Designing a minibinder against BsaA

Our target is the glutathione peroxidase homolog BsaA.

Target sequence: MESIYDFVVQKNNGESYKLEQYKGDVMLIVNTASECGFTPQFEGLQKLYDEYKDQRFIILGFPCNQFGGQEPGSGEEAAQNCKINYGVTFPIHEKVDVKGDNQHPLFHFLTNAAKGMINEKIKWNFTKFLIDREGNVIKRFSPQKKPEQIKTEIEKLL

Starting binder sequence: EEEEEEVDRMRRLLLIRFELLLMDSNNYEEVRKFKKKLLRRYRKFLYKKGSKNRKELKKRFKKFEKELKDMLEFHREELEEEEEEQ

Backbone model:
Amino acid sequence: MESIYDFVVQKNNGESYKLEQYKGDVMLIVNTASECGFTPQFEGLQKLYDEYKDQRFIILGFPCNQFGGQEPGSGEEAAQNCKINYGVTFPIHEKVDVKGDNQHPLFHFLTNAAKGMINEKIKWNFTKFLIDREGNVIKRFSPQKKPEQIKTEIEKLL
Amino acid sequence: EEEEEEVDRMRRLLLIRFELLLMDSNNYEEVRKFKKKLLRRYRKFLYKKGSKNRKELKKRFKKFEKELKDMLEFHREELEEEEEEQ
């Protein structure tokens, strides 16, 4: 039986770690793209992080080039752009595939854990997954859904 | 190579315009009509550049069409979910 905490992810500097370090945190996992028209959402995501980080809330960003080709650079470049342009201080990881033959196992888990019976492929940049403190995938949010619109759902889990 | 970069740049610009509309609009008909406008604009741009390879032009257009279709689809699904939650 797979737990979200068993998955290994890679920081933008190449170092790997298990998500178990976030056990007990409410997590928001987001596939991102630094050249996407949805990049204004980074400001809203940062505001959520600033508001709730002291209550064991974390946002995990995963750059992805599979939608629109809107993340052409390295994960390190994506993280730098997010920091410079939007003041992002939550983790931005190394670039990953979120669909297809080389889909990262974490995203395979995320797309199948919600409901478990329906294959809901990620369709665009800024798809968001909300995870409770026990590692359960609680809700998935559409790409255009602004961070301020999910604030209530986050608060339910804090 | 330079032609390919210009085509890709135009496609990315049109995608950004569509993405911005999706964030700010709850009007499905407005979004659907704008999608049609962007498709027409991209088709005109492709033929104006005058690539001799019609198969490649068709491939590029189909790719862009699918990207906009996917975005329109998740926009519709979100609107339907909001109605069900009420």
């Amino acid at each position: 039986m797979e737990s979200i905490y068993d998955f290994v992810v890679q920081k933008n500097n190449g170092e790997s770690y298990k998500l178990e370090q976030y056990k007990g945190d409410v997590m928001l996992i987001v596939n991102t793209a630094s050249e996407c028209g949805f990049t204004p959402q980074f400001e809203g995501l940062q505001k959520l992080y600033d508001e709730y980080k002291d209550q064991r809330f974390i946002i995990l960003g995963f750059p992805c080039n599979q939608f629109g080709g809107q993340e052409p650079g390295s994960g390190e470049e994506a993280a730098q752009n997010c920091k410079i342009n939007y003041g992002v201080t939550f983790p931005i990881h190394e670039k990953v595939d979120v669909k297809g033959d080389n889909q990262h196992p974490l995203f395979h888990f995320l797309t199948n854990a919600a409901k478990g019976m329906i294959n809901e492929k990620i369709k665009w940049n800024f798809t968001k997954f909300l995870i409770d403190r026990e590692g359960n995938v609680i809700k998935r949010f559409s790409p255009q859904k602004k961070p301020e619109q999910i604030k209530t759902e986050i608060e339910k889990l804090l | 190579e330079e032609e390919e970069e210009e085509v890709d740049r135009m496609r990315r610009l049109l995608l950004i315009r569509f993405e911005l509309l999706l964030m700010d609009s709850n009007n499905y008909e407005e979004v659907r009509k704008f999608k049609k406008k962007l498709l027409r604009r991209y088709r005109k741009f492709l033929y104006k550049k005058g690539s001799k390879n019609r198969k490649e032009l068709k491939k590029r257009f189909k790719k862009f069409e699918k990207e906009l279709k996917d975005m329109l689809e998740f926009h519709r699904e979100e609107l339907e979910e909001e109605e069900e939650e009420q």

All structures here are modeled, and every effect on binding is an estimate that no experiment has tested.

Introduce glutamine in place of the binder's Arg11 and lysine in place of Glu19, and what you get is a large predicted decline in binding. In the first helix, Arg11 normally hydrogen-bonds to the backbone of target Gly68, while Glu19 bonds to target Gly37, Gln70 and Trp124. The variant cannot be placed reliably on the target. Reversing the charge in Glu19's network is a plausible cause, though the swaps come together.

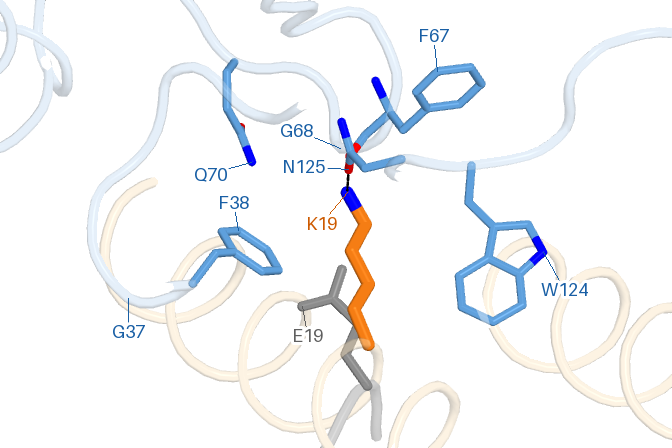
Lysine in place of Glu19 near target Gly37, Gln70 and Trp124, with the old side chain gray, the new one orange and the target blue. Each close-up shows one of several predicted models, with close polar atoms joined by dashes; the description keeps to bonds found in a majority of the models.

With tyrosine in place of Met23 and histidine in place of Glu67, the predicted call is much worse. Histidine still rests on target Trp124, but tyrosine trades methionine's contact with target Pro40 for one with Lys146. Salt bridges to target Lys146 and Lys123 disappear. The ring may be too bulky, but either swap could be responsible.

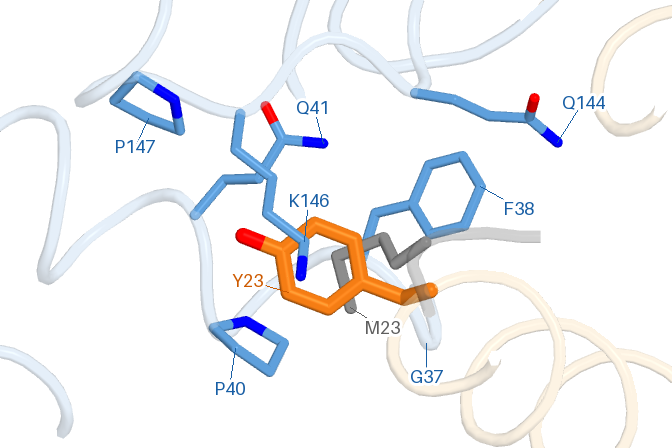
Tyrosine in place of Met23, with target Phe38, Pro40, Gln41 and Lys146.

If we introduce histidine in place of Phe74, in the third helix, the model shows much looser binding. Phenylalanine nestles among target Phe38, Trp124, Pro143 and Gln144. Histidine leaves both aromatics, lies against Lys123 and Pro143, and gains a backbone hydrogen bond to Gln144. Perhaps it surrenders nonpolar packing without getting enough back.

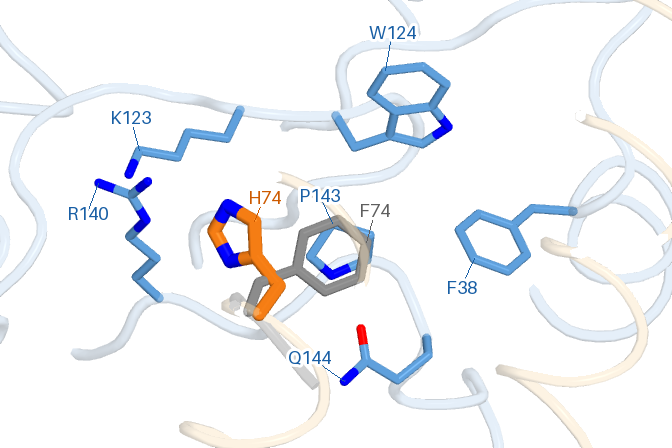
Histidine in place of Phe74, with target Phe38, Lys123, Trp124, Pro143 and Gln144.

With aspartate in place of Glu73, the binder is expected to hold the target about as tightly as the baseline, our best design so far. The shorter acid loses the salt bridge to target Lys123, so that bridge seems dispensable. We keep the starting design.

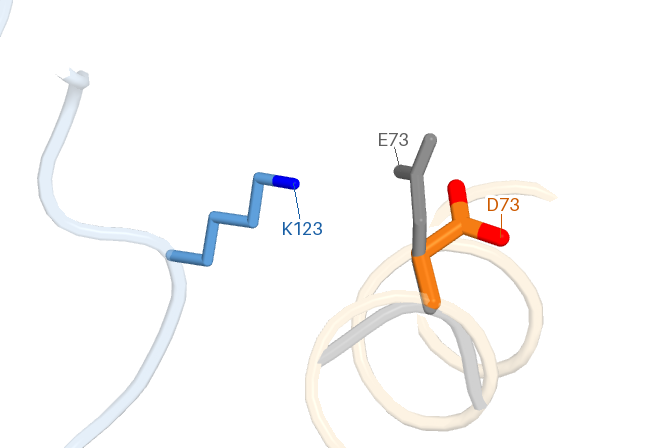
Aspartate in place of Glu73, beside target Lys123.

Once we put glutamine in place of Met23 and threonine in place of Phe74, the predicted grip is about the same as the baseline's. Glutamine leaves target Pro40 but hydrogen-bonds to Gln41. Threonine, like histidine, leaves the target's aromatics, yet it also bonds to Gln144 through its side chain. New polar contacts may offset lost packing. Neither swap is carried forward.

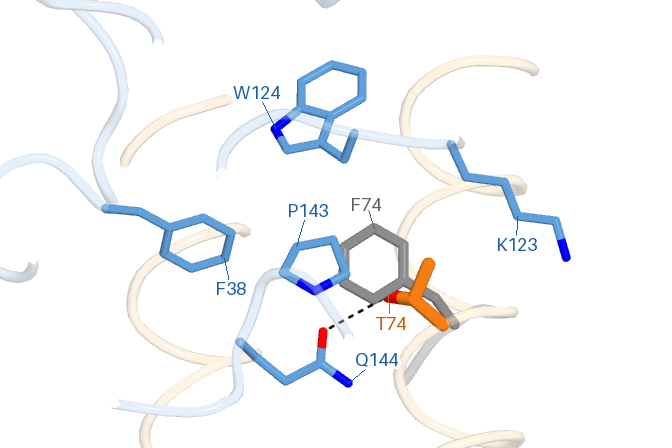
Threonine in place of Phe74, with target Phe38, Lys123, Trp124, Pro143 and Gln144.

The computed verdict on serine in place of Asp70 and isoleucine in place of Met71 is reduced binding. Serine, like aspartate, only brushes the target, and isoleucine keeps methionine's contact with target Trp124. The contacts do not explain the decline.

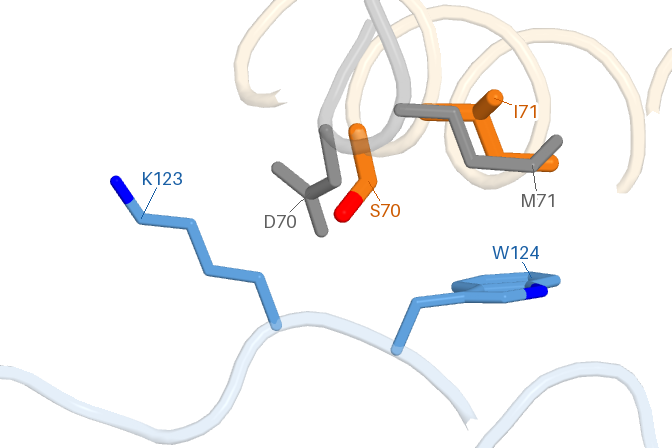
Isoleucine in place of Met71 and serine in place of Asp70, near target Lys123 and Trp124.

Introduce tyrosine in place of Glu19 and arginine in place of Glu73, and you get a steep predicted drop in binding. Again the model finds no convincing arrangement. A large ring replaces the acid bonded to target Gly37, Gln70 and Trp124, and a positive charge replaces the partner of target Lys123. Both variants lacking Glu19 lose their footing, which points to that residue without isolating it.

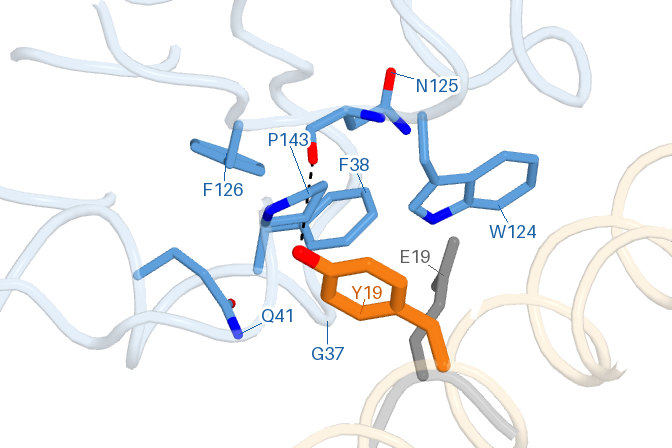
Tyrosine in place of Glu19, with target Gly37, Phe38, Gln41 and Trp124.

For phenylalanine in place of His75, the predicted call is better. Histidine hardly reaches target Gln144, whereas phenylalanine settles against it. The larger, less polar ring probably covers that surface more fully, outweighing lost contacts with target Gly68 and Ser142. This variant becomes the baseline.

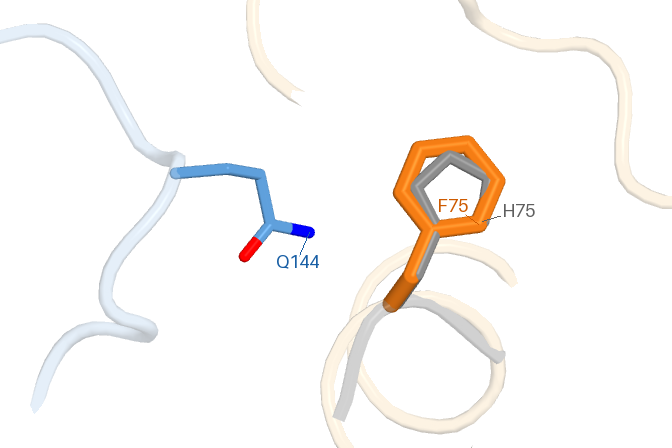
Phenylalanine in place of His75, beside target Gln144.

If we introduce glutamate in place of Leu22, we see far looser binding in the model. Leucine leans on target Phe38, and glutamate merely grazes it. A charged group is presumably a poor neighbor for that hydrophobic ring.

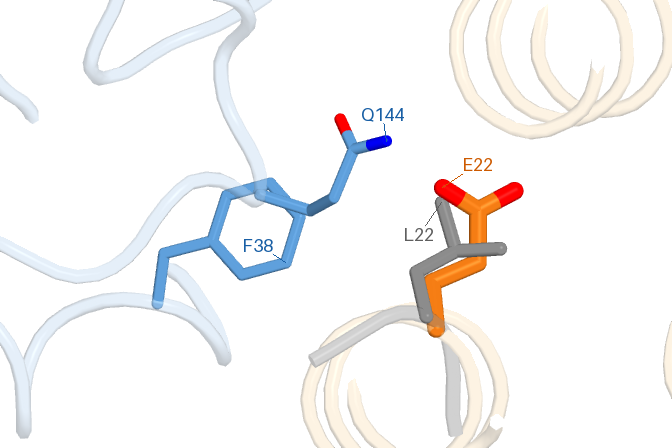
Glutamate in place of Leu22, near target Phe38 and Gln144.

With glutamine in place of Leu20 and phenylalanine in place of Leu22, the binder is predicted to bind much less tightly. Position 20 only skims target Gly37 either way. Phenylalanine keeps the contact with target Phe38 and reaches Gln144, but the binder's Ile16, Glu19 and Phe74 each lose a contact. Size may matter here as well as hydrophobicity, although the glutamine could share the blame.

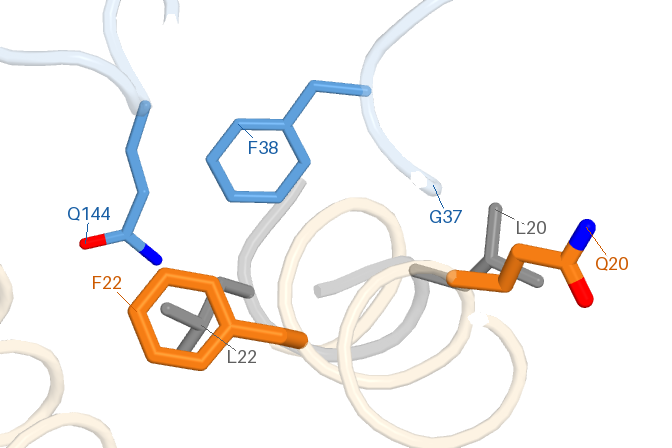
Phenylalanine in place of Leu22 and glutamine in place of Leu20, with target Gly37, Phe38 and Gln144.

Once leucine is in place of Asp24, the modeled grip is far looser than the baseline's. Aspartate forms a salt bridge with target Lys146, while leucine finds no lasting partner, and neighboring Met23 slips off target Gln41. This charge pair appears to secure the first helix.

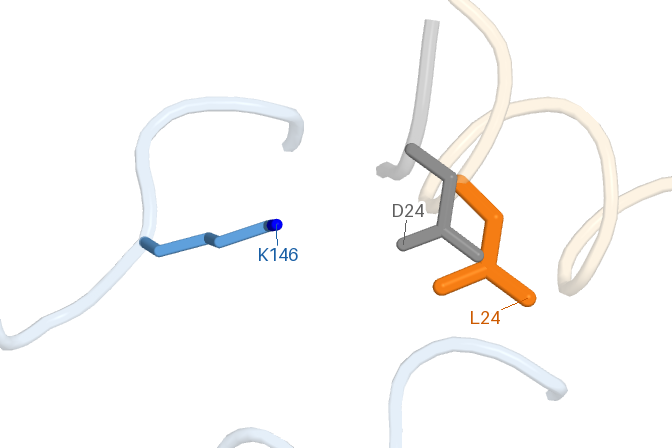
Leucine in place of Asp24, near target Lys146.

The computed verdict on asparagine in place of Glu67 and threonine in place of Phe74 is improved binding. Asparagine stays against target Trp124. Threonine gives up the aromatic packing, sits against target Lys123 and Pro143, and hydrogen-bonds to Gln144, with backbone bonds to Ser142 and Gln144 too. That network may help, but threonine gave no net gain in its earlier pairing, so the credit belongs to both swaps together. They join Phe75 in the new baseline.

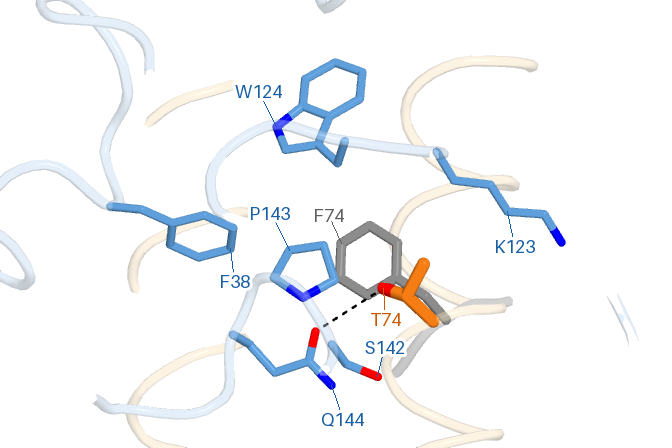
Threonine in place of Phe74, with target Lys123, Trp124, Ser142, Pro143 and Gln144.

Introduce asparagine in place of Ile16, and you get a predicted decline in binding. Isoleucine simply rests on target Gly37, and asparagine adds hydrogen bonds to Gly37 and Gln70. However, the binder's Arg12 loses the salt bridge to target Glu35 and the bond to the Gly69 backbone that it has in this baseline. The new bonds seem to cost more than they bring.

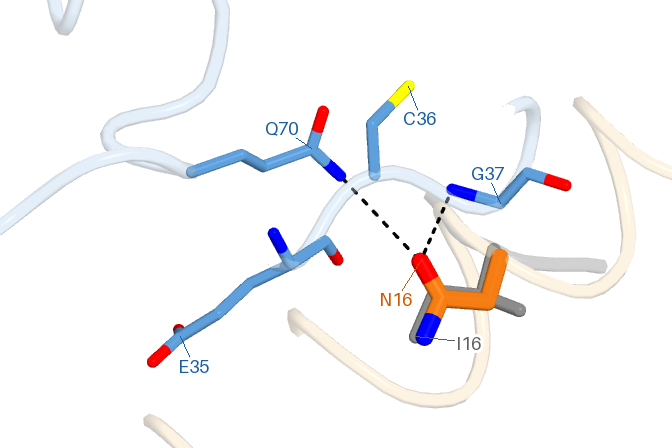
Asparagine in place of Ile16, with target Glu35, Cys36, Gly37 and Gln70.

For lysine in place of Arg11, the predicted call is worse. The charge stays, but the hydrogen bond to the backbone of target Gly68 goes, as do the binder's Arg12 links to target Glu35 and Gly69. Arginine's reach and broad hydrogen-bonding tip probably matter more than charge alone.

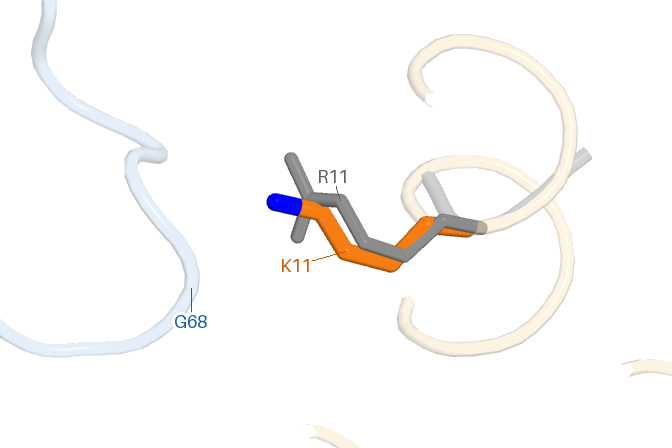
Lysine in place of Arg11, beside target Gly68.

If we introduce glutamate in place of Met10 along with lysine in place of Arg11, we see looser binding in the model. Neither residue at position 10 engages the target consistently, and the same bonds to target Gly68, Glu35 and Gly69 vanish. The lysine is likely enough to explain this.

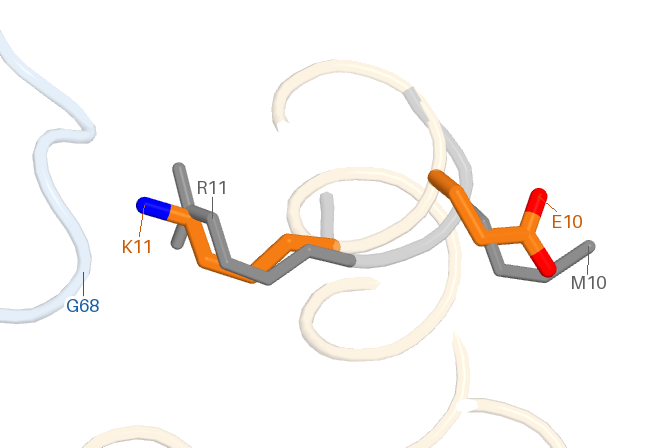
Lysine in place of Arg11 and glutamate in place of Met10, with target Gly68.

With methionine in place of Asn67, the binder is expected to bind less tightly than the baseline. Methionine keeps the contact with target Trp124 and adds Gly68, but the binder's Thr74 loses its packing on target Pro143 and its side-chain bond to Gln144. The bridge to target Lys123 also breaks. The longer side chain may nudge the third helix out of position.

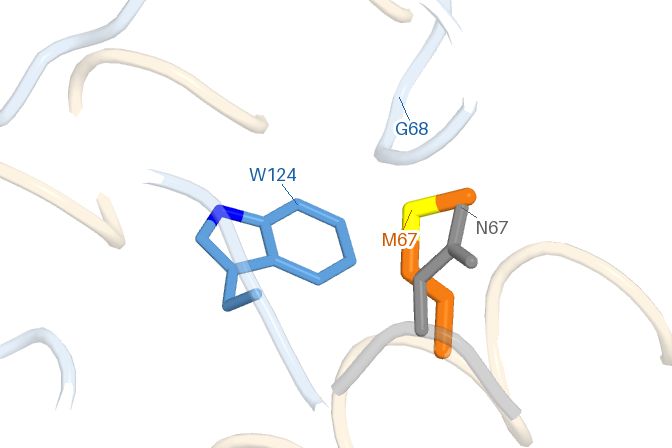
Methionine in place of Asn67, with target Gly68 and Trp124.

The best design overall therefore carries Asn67, Thr74 and Phe75, and it is predicted to bind better than the starting design.

Final binder sequence: EEEEEEVDRMRRLLLIRFELLLMDSNNYEEVRKFKKKLLRRYRKFLYKKGSKNRKELKKRFKKFEKNLKDMLETFREELEEEEEEQ

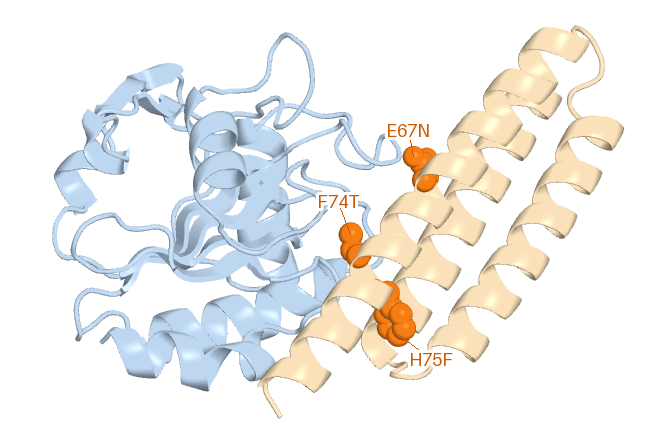
The final complex, with the target pale blue, the binder pale orange and the side chains that differ from the start as orange spheres.

So what does BsaA want from a binder? On the first helix, the predictions favor arginines at 11 and 12 for the target's Gly68, Gly69 and Glu35, and glutamate at 19 to bond with Gly37, Gln70 and Trp124. They favor moderately sized nonpolar side chains, with Ile16 on target Gly37 and Leu22 and Met23 on target Phe38, followed by an acid at 24 facing target Lys146.

On the third helix, they favor phenylalanine at 75 against target Gln144, and the pairing of a compact asparagine at 67, on target Trp124, with a hydrogen-bonding threonine at 74. Met71 also stays against Trp124, while the salt bridge from position 73 looks optional.

The predictions argue against lysine at 11, asparagine at 16, glutamate at 22, leucine at 24, methionine at 67 and histidine at 74 and, less certainly, against replacing Glu19 or putting rings at 22 and 23. Above all, they favor judging a new contact together with whatever it displaces.